User: The target is a cupin-superfamily mannose-6-phosphate isomerase from Saccharopolyspora: MTARAVVVHAGDAEIIQAGTTQTLLADSSATGGVTGANLISIPAGGDGAHPHVHEKSAEVFYVLDGAMEILLDDRIETVGKGGFVVVPPGVPHAFAATADSAVEIFIYIAPGVDRFDFFRLLQRITRGEEPESALEDVQDRYDVHFTTSPVWDAAGRR

The starting design is an 86-residue minibinder: MKKFKKLKGKITKEELIEVLQELLKELGKENPDVEEVREMIEIVLKNYKEFSKRGTRRIKALEKAAKNGEDLEQIVLQMLSQFLII

Computed backbone of the complex, before any changes:
């Protein structure tokens, strides 16, 4: 079987609306399991992912525009345009746009886990088409394990 | 259409989520029912802050967009994301 390069041209990617706008670039199966990648855009003052852990993959964030607030274990960092973050497996993380600025982020994971169906599920849940309890049965499949963070909760109060 | 009439007083978080989801659904229609949208917005404006740490900002955004006839869908999506997703 011949491996082929993956190309996704501007405007061809699937768009998911689930409080954020996600641009689905390449799922793990498209890359032979080596990586997965998407973009996420978050409006000013908006939330991105809530606290969670990945057990199998490192997650890489590169800030394309604006700035993000990111929970990394027990601390929060503000990371602006051109900033780079690697979250190793097992490390709790969450992120949001800053209060004053939207943010656009390139995200990839390594090794890959097929996760685009998880994002599609989030969209259906947001729209009331699926119950939120559907997330309880799929955390191992998509390697997204929800958790809580008092540090992150306290920061949202401002 | 008139499914939220009894929600004029204090409501539960679950009832607010249901209102937000129905509002999102109605806003996506080709011909939204303007009166239903107005009623649901009023319920959200009255109740959202009680359940969200960032509620004041989102309430002000919803009020401004509704007053100016602007697209409400993205604001409602962000309001929902506070309660339902990662």
């Amino acid at each position: 079987m011949t491996a082929r390069a993956v190309v996704v041209h501007a405007g061809d990617a699937e768009i998911i609306q689930a409080g954020t706008t996600q641009t689905l670039l390449a799922d793990s199966s498209a890359t032979g399991g080596v990586t997965g990648a998407n973009l996420i855009s978050i409006p000013a003052g908006g939330d991105g992912a809530h606290p969670h852990v990945h057990e199998k993959s490192a997650e890489v964030f590169y800030v394309l525009d604006g700035a993000m607030e990111i929970l990394l274990d027990d601390r929060i960092e503000t990371v602006g345009k051109g900033g780079f973050v690697v979250v190793p497996p097992g490390v709790p993380h969450a992120f949001a746009a800053t209060a004053d600025s939207a943010v656009e982020i390139f995200i990839y994971i390594a090794p890959g886990v097929d996760r685009f169906d998880f994002f599609r599920l989030l969209q259906r849940i947001t729209r009331g088409e699926e119950p939120e309890s559907a997330l309880e049965d799929v955390q191992d499949r998509y390697d997204v394990h929800f958790t809580t963070s008092p540090v992150w909760d306290a920061a949202g109060r401002r | 259409m008139k499914k939220f009439k009894k929600l004029k007083g204090k409501i539960t978080k679950e009832e607010l989520i249901e209102v937000l989801q129905e509002l999102l659904k109605e806003l996506g229609k080709e011909n939204p029912d303007v009166e239903e949208v107005r009623e649901m917005i009023e319920i959200v404006l009255k109740n959202y802050k009680e359940f969200s740490k960032r509620g004041t900002r989102r309430i002000k955004a919803l009020e401004k967009a509704a007053k100016n006839g602007e697209d409400l869908e993205q604001i409602v999506l962000q309001m929902l994301s506070q309660f339902l997703i990662i």

Where do they meet?

Expert: The binder's fourth helix lies against target loops around Gly19, Pro43 and Asp47. Its Arg54 pairs with target Asp47, while its first helix and tail reach the target helix carrying Ile125 and Thr126. All structures and outcomes here come from comparing computed predictions, and none is measured.

User: Can the Leu84Lys + Ile85Gln variant out-bind the starting design?

Expert: No, it is predicted to tie. These tail residues give up hydrophobic contacts with target Ile125 and Leu122, and Lys84 only grazes Glu132. The binder shifts and forms hydrogen bonds elsewhere, which may compensate. The starting design remains the parent sequence, on which the next trial builds.

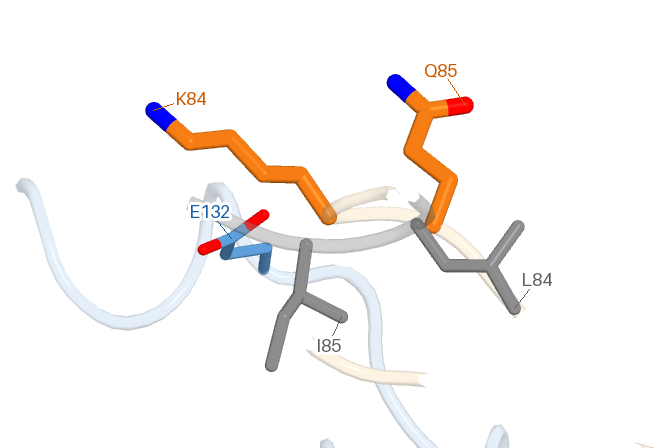
Leu84Lys + Ile85Gln near target Glu132, with the old binder overlaid on the new pose, old side chains gray, new ones orange and target residues blue. Dashes in these pictures mark polar contacts in a single prediction; the discussion ignores those that don't recur across predictions.

User: Should I expect Arg58Lys + Leu77Glu to boost binding?

Expert: Yes, a large boost is predicted. In the third helix, Arg58's hydrogen bond to the target's Gly45 backbone gives way to a salt bridge from Lys58 to Asp47. In the fourth, Leu77 makes little contact, whereas Glu77 rests against target Ala18 and Thr126 and hydrogen-bonds to the Gly19 backbone. Binder Lys53 and Thr56 also gain hydrogen bonds to target Arg157. The credit cannot be divided here, and both replacements enter the parent sequence.

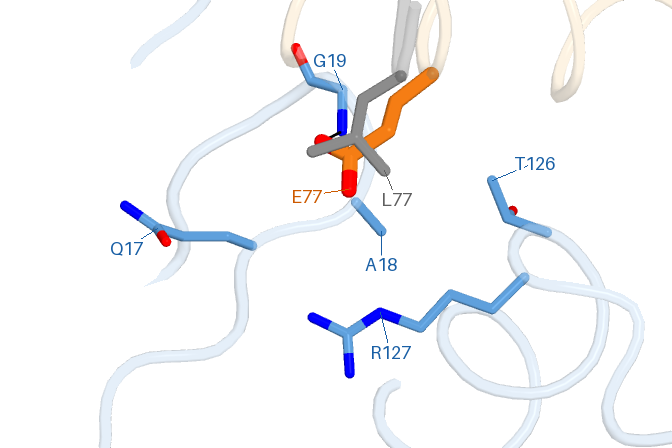
Leu77Glu with target Gln17, Ala18, Gly19, Thr126 and Arg127.

User: Could Thr56Glu strengthen the hold on the target?

Expert: No, predicted binding stays level. At the start of the third helix, Glu56 still touches target Arg157 but loses threonine's hydrogen bond to its backbone, so that bond seems dispensable. The opposite charges form no salt bridge, and Thr56 stays.

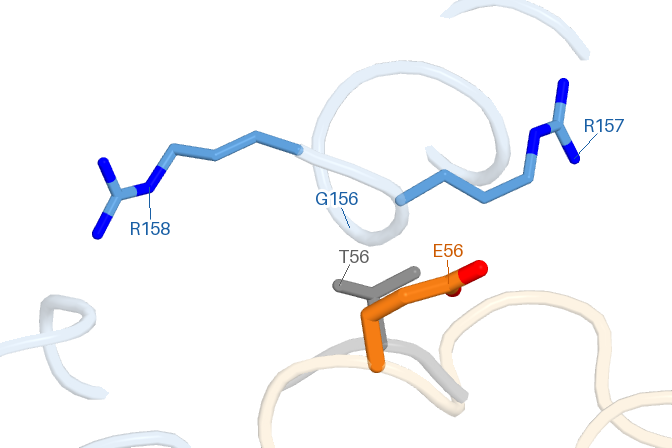
Thr56Glu with target Gly156, Arg157 and Arg158.

User: Is the Arg54Tyr variant worse at binding than the parent sequence?

Expert: Yes, it is predicted to be much worse. From its loop, Arg54 forms a salt bridge with target Asp47, hydrogen-bonds to the Trp152 backbone and lies against Asp153 and Gly156. Tyrosine hydrogen-bonds to Asp153 but loses the links to Asp47 and Trp152, and binder Lys53 and Thr56 lose their bonds to Arg157. A neutral ring apparently cannot stand in for the long, positive side chain.

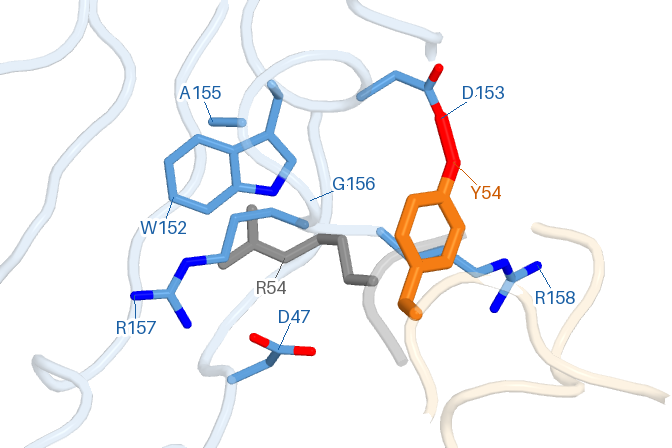
Arg54Tyr with target Asp47, Trp152, Asp153 and Ala155 through Arg158.

User: Is binding lost with Arg54Glu?

Expert: Yes, predicted binding declines sharply. Glu54 keeps contact only with target Gly156, and the neighbouring bonds to Arg157 disappear again. An acid probably suits this spot poorly, with target Asp47 and Asp153 nearby. Arg54 stays.

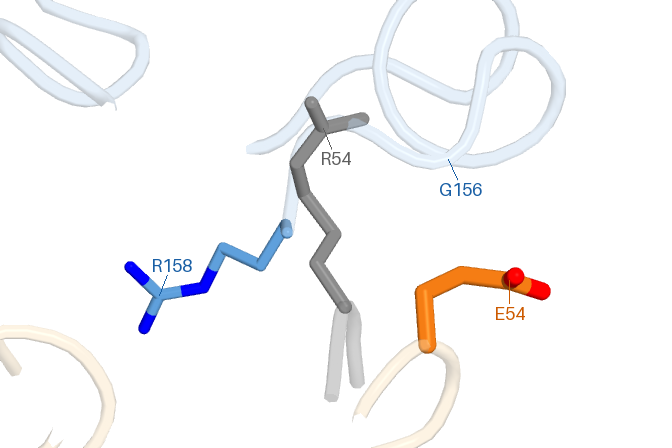
Arg54Glu near target Gly156 and Arg158, with the old binder overlaid on the new pose.

User: How does Gln74Ser affect recognition of the target?

Expert: Recognition is predicted to suffer. Gln74, on the fourth helix, rests against target Gly19 and Pro43. Serine hardly reaches either and is probably too short to cover this surface, so it is dropped.

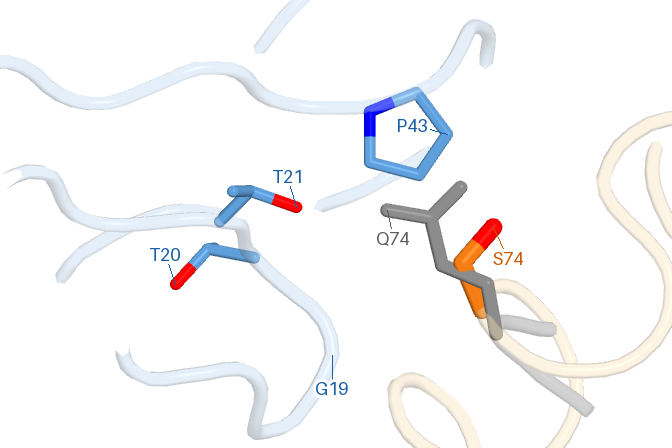
Gln74Ser with target Gly19, Thr20, Thr21 and Pro43.

User: Can the Gln74Ile variant out-bind the parent sequence?

Expert: Yes, it is predicted to. Isoleucine keeps the contacts with target Gly19 and Pro43 and adds Gln17 and Thr20, while binder Glu77 gains a hydrogen bond to Gln17. A branched, nonpolar side chain plausibly fits the exposed glycine and proline ring more snugly. Ile74 joins the parent sequence.

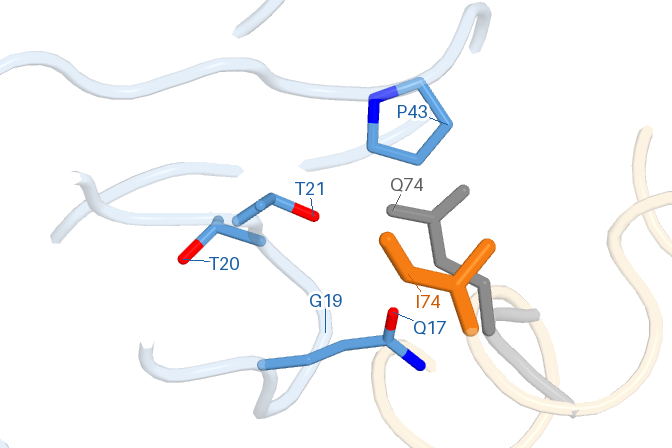
Gln74Ile with target Gln17, Gly19, Thr20, Thr21 and Pro43.

User: Should I expect Gln21Arg + Thr56Glu to improve binding?

Expert: No, the prediction is essentially unchanged. On the first helix, Gln21 only brushes target Gly128, whereas Arg21 hydrogen-bonds to the backbone of Ile125 and Thr126. Glu56 again gives up the bond to target Arg157. The exchange brings no net benefit, and neither replacement is kept.

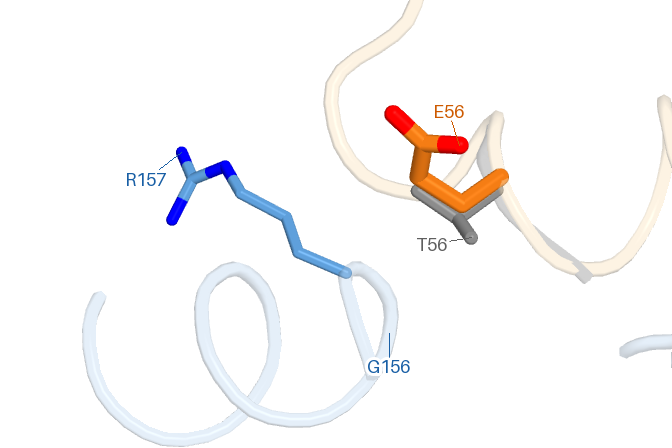
Thr56Glu with target Gly156 and Arg157.

User: Could Gly28Glu + Val44Ala boost binding?

Expert: No, binding is expected to stay level. Glu28 gives the first helix a new salt bridge to target Arg127, while position 44, in the second helix, makes no lasting contact either way. Losses elsewhere, including binder Ile86's contact with target Phe146, may offset the bridge. The parent sequence stands.

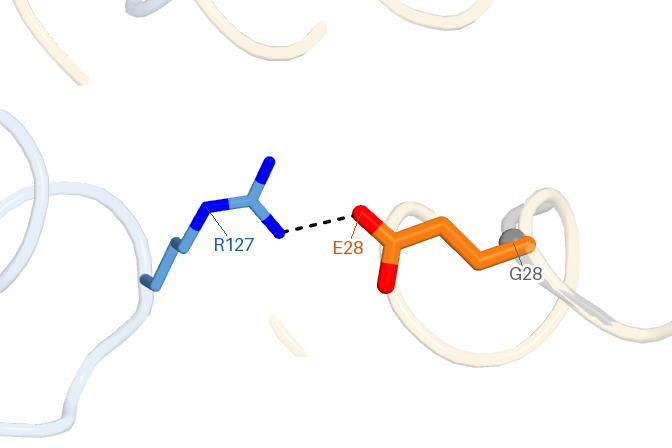
Gly28Glu with target Arg127.

User: Is the Arg54Ile variant a poorer binder than the parent sequence?

Expert: Yes, it is predicted to be worse. Isoleucine touches only target Gly156 and cannot supply the salt bridge to Asp47 or the hydrogen bond to Trp152. As with tyrosine and glutamate, binder Lys53 and Thr56 lose their bonds to Arg157, which suggests that Arg54 holds this whole stretch in place. It is retained.

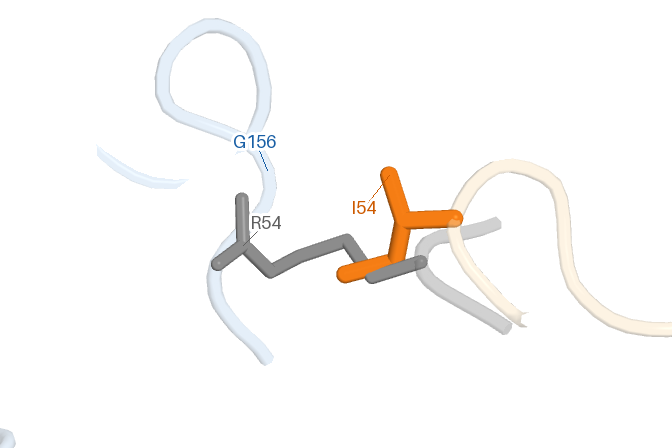
Arg54Ile near target Gly156, with the old binder overlaid on the new pose.

User: Is binding lost with Lys49Leu?

Expert: No, it is preserved in the prediction. Neither side chain at this second-helix position engages the target consistently, which probably explains the tie. Lys49 stays.

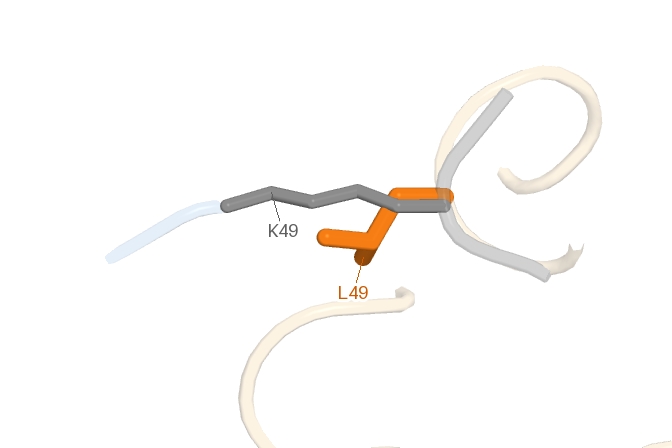
Lys49Leu, with no target residue close enough to draw.

User: Can you help me understand what Gln21Arg alone does to recognition?

Expert: Predicted recognition looks essentially the same. Arginine again replaces a glancing contact with hydrogen bonds to the target's Ile125 and Thr126 backbone. The contacts don't explain why these add nothing, though such bonds may only replace ones made with water. Gln21 stays.

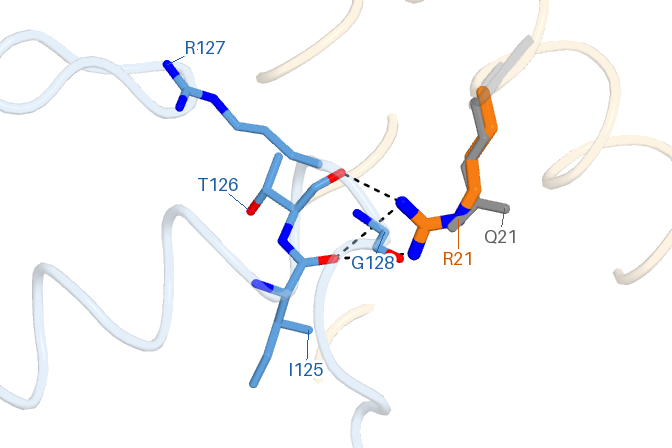
Gln21Arg with target Ile125, Thr126, Arg127 and Gly128.

User: Can the Glu77Ile variant out-bind the parent sequence?

Expert: No, it is predicted to fall short. Isoleucine still touches target Gln17, Ala18 and Thr126, but cannot make glutamate's hydrogen bonds to Gln17 and the Gly19 backbone. The binder shifts, and its Arg54 no longer lies against Asp47. Since leucine also makes little contact here, the position seems to need a hydrogen-bond acceptor. Glu77 stays.

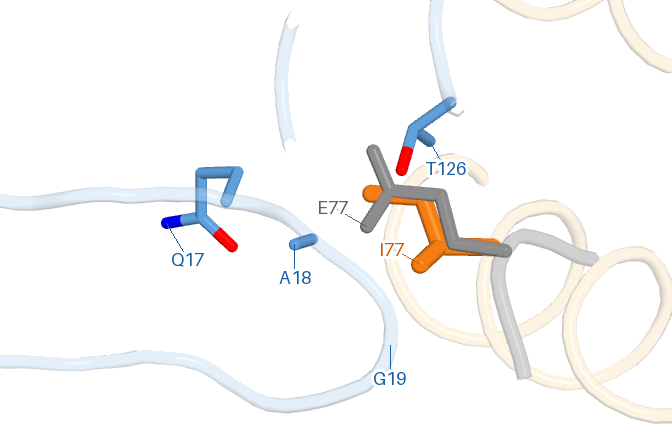
Glu77Ile with target Gln17, Ala18, Gly19 and Thr126.

User: Should I expect a boost from Leu24Arg + Arg57Met?

Expert: No, expect a steep decline in predicted binding. On the first helix, Leu24 only skims target Thr126, while Arg24 puts a positive charge near Arg127. On the third, Met57 keeps contact with target Ala99 but loses arginine's salt bridge to Glu69 and hydrogen bond to the Arg158 backbone. Either change could be responsible, and both are dropped.

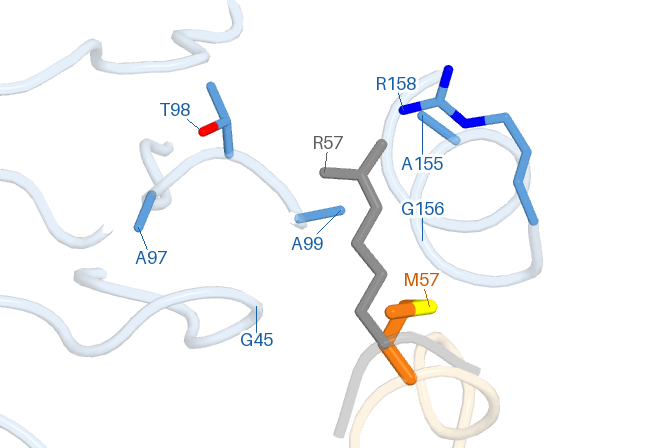
Arg57Met with target Gly45, Ala97, Thr98, Ala99, Ala155, Gly156 and Arg158.

User: Could Lys53Asp + Ile74Asp tighten binding?

Expert: No, the pair is predicted to weaken it greatly. In the loop, Asp53 trades a backbone hydrogen bond to target Arg157 for a salt bridge, but sits beside the like-charged Asp153. Asp74 loses nearly all of isoleucine's contact with the Gly19 and Pro43 patch, echoing serine. Repulsion and lost packing may both contribute, and neither replacement is kept.

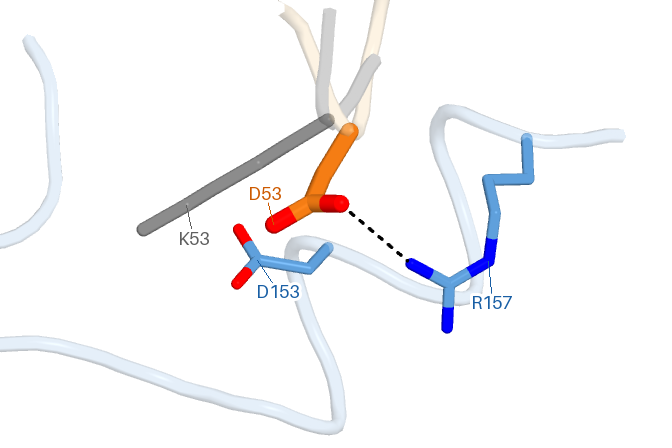
Lys53Asp with target Asp153 and Arg157.

User: Is the Ile75Thr + Gln82Phe variant worse at binding than the parent sequence?

Expert: Yes, far worse in the prediction. Both positions lie on the fourth helix. Thr75 loses isoleucine's contact with target Pro43, and Phe82, like the glutamine before it, only grazes His50. Binder Glu77 also loses its bond to Gln17. Poorer coverage of Pro43 is a plausible cause, but the two effects cannot be separated, and the parent sequence is unchanged.

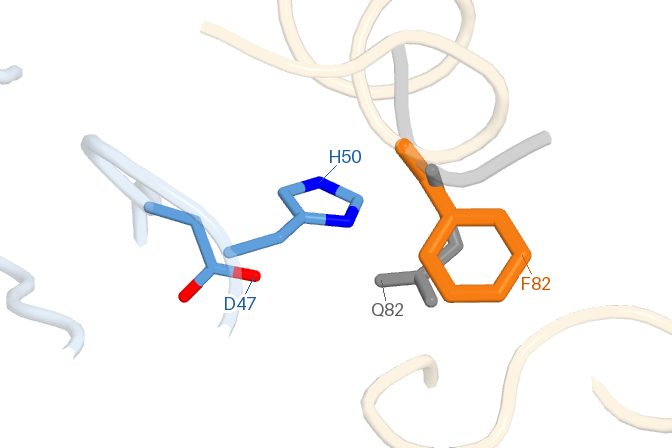
Gln82Phe with target Asp47 and His50.

User: Which design comes out best overall?

Expert: The one carrying Arg58Lys + Gln74Ile + Leu77Glu, which has a confidently modelled interface and is predicted to bind far better than the starting design.

Its sequence is: MKKFKKLKGKITKEELIEVLQELLKELGKENPDVEEVREMIEIVLKNYKEFSKRGTRKIKALEKAAKNGEDLEIIVEQMLSQFLII

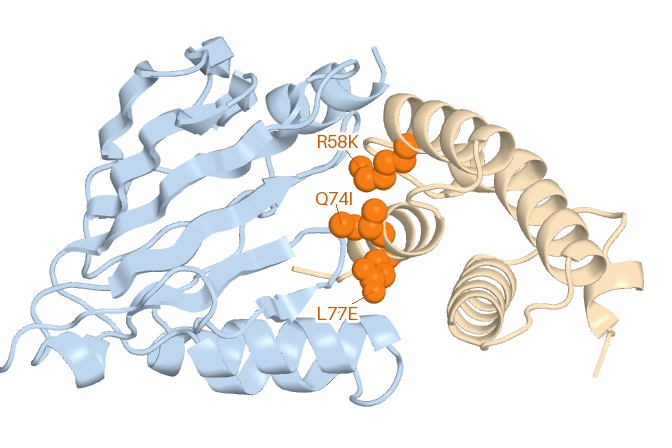
The final complex, with the target pale blue, the binder pale orange and side chains that differ from the start as orange spheres.

User: What does this target want from a binder?

Expert: The predictions favor positive side chains facing target Asp47, above all the binder's Arg54, where aromatic, acidic and aliphatic substitutes all fare worse. Lys58 shares that partner and Arg57 pairs with target Glu69, though neither is tested alone.

On the fourth helix, they favor branched, nonpolar bulk at 74, and possibly 75, over target Gly19 and Pro43. Position 77 prefers a hydrogen-bond acceptor such as glutamate facing Gln17 and the Gly19 backbone, with binder Gln78 bridging Gly19 and Asp47 beside it.

The replacements tried at binder positions 21, 28, 44, 49, 56, 84 and 85 make little predicted difference, even when they add bonds. The predictions argue against removing Arg54, shortening the side chain at 74 or making 77 hydrophobic, and, less certainly, against placing like charges beside target Asp153 or Arg127.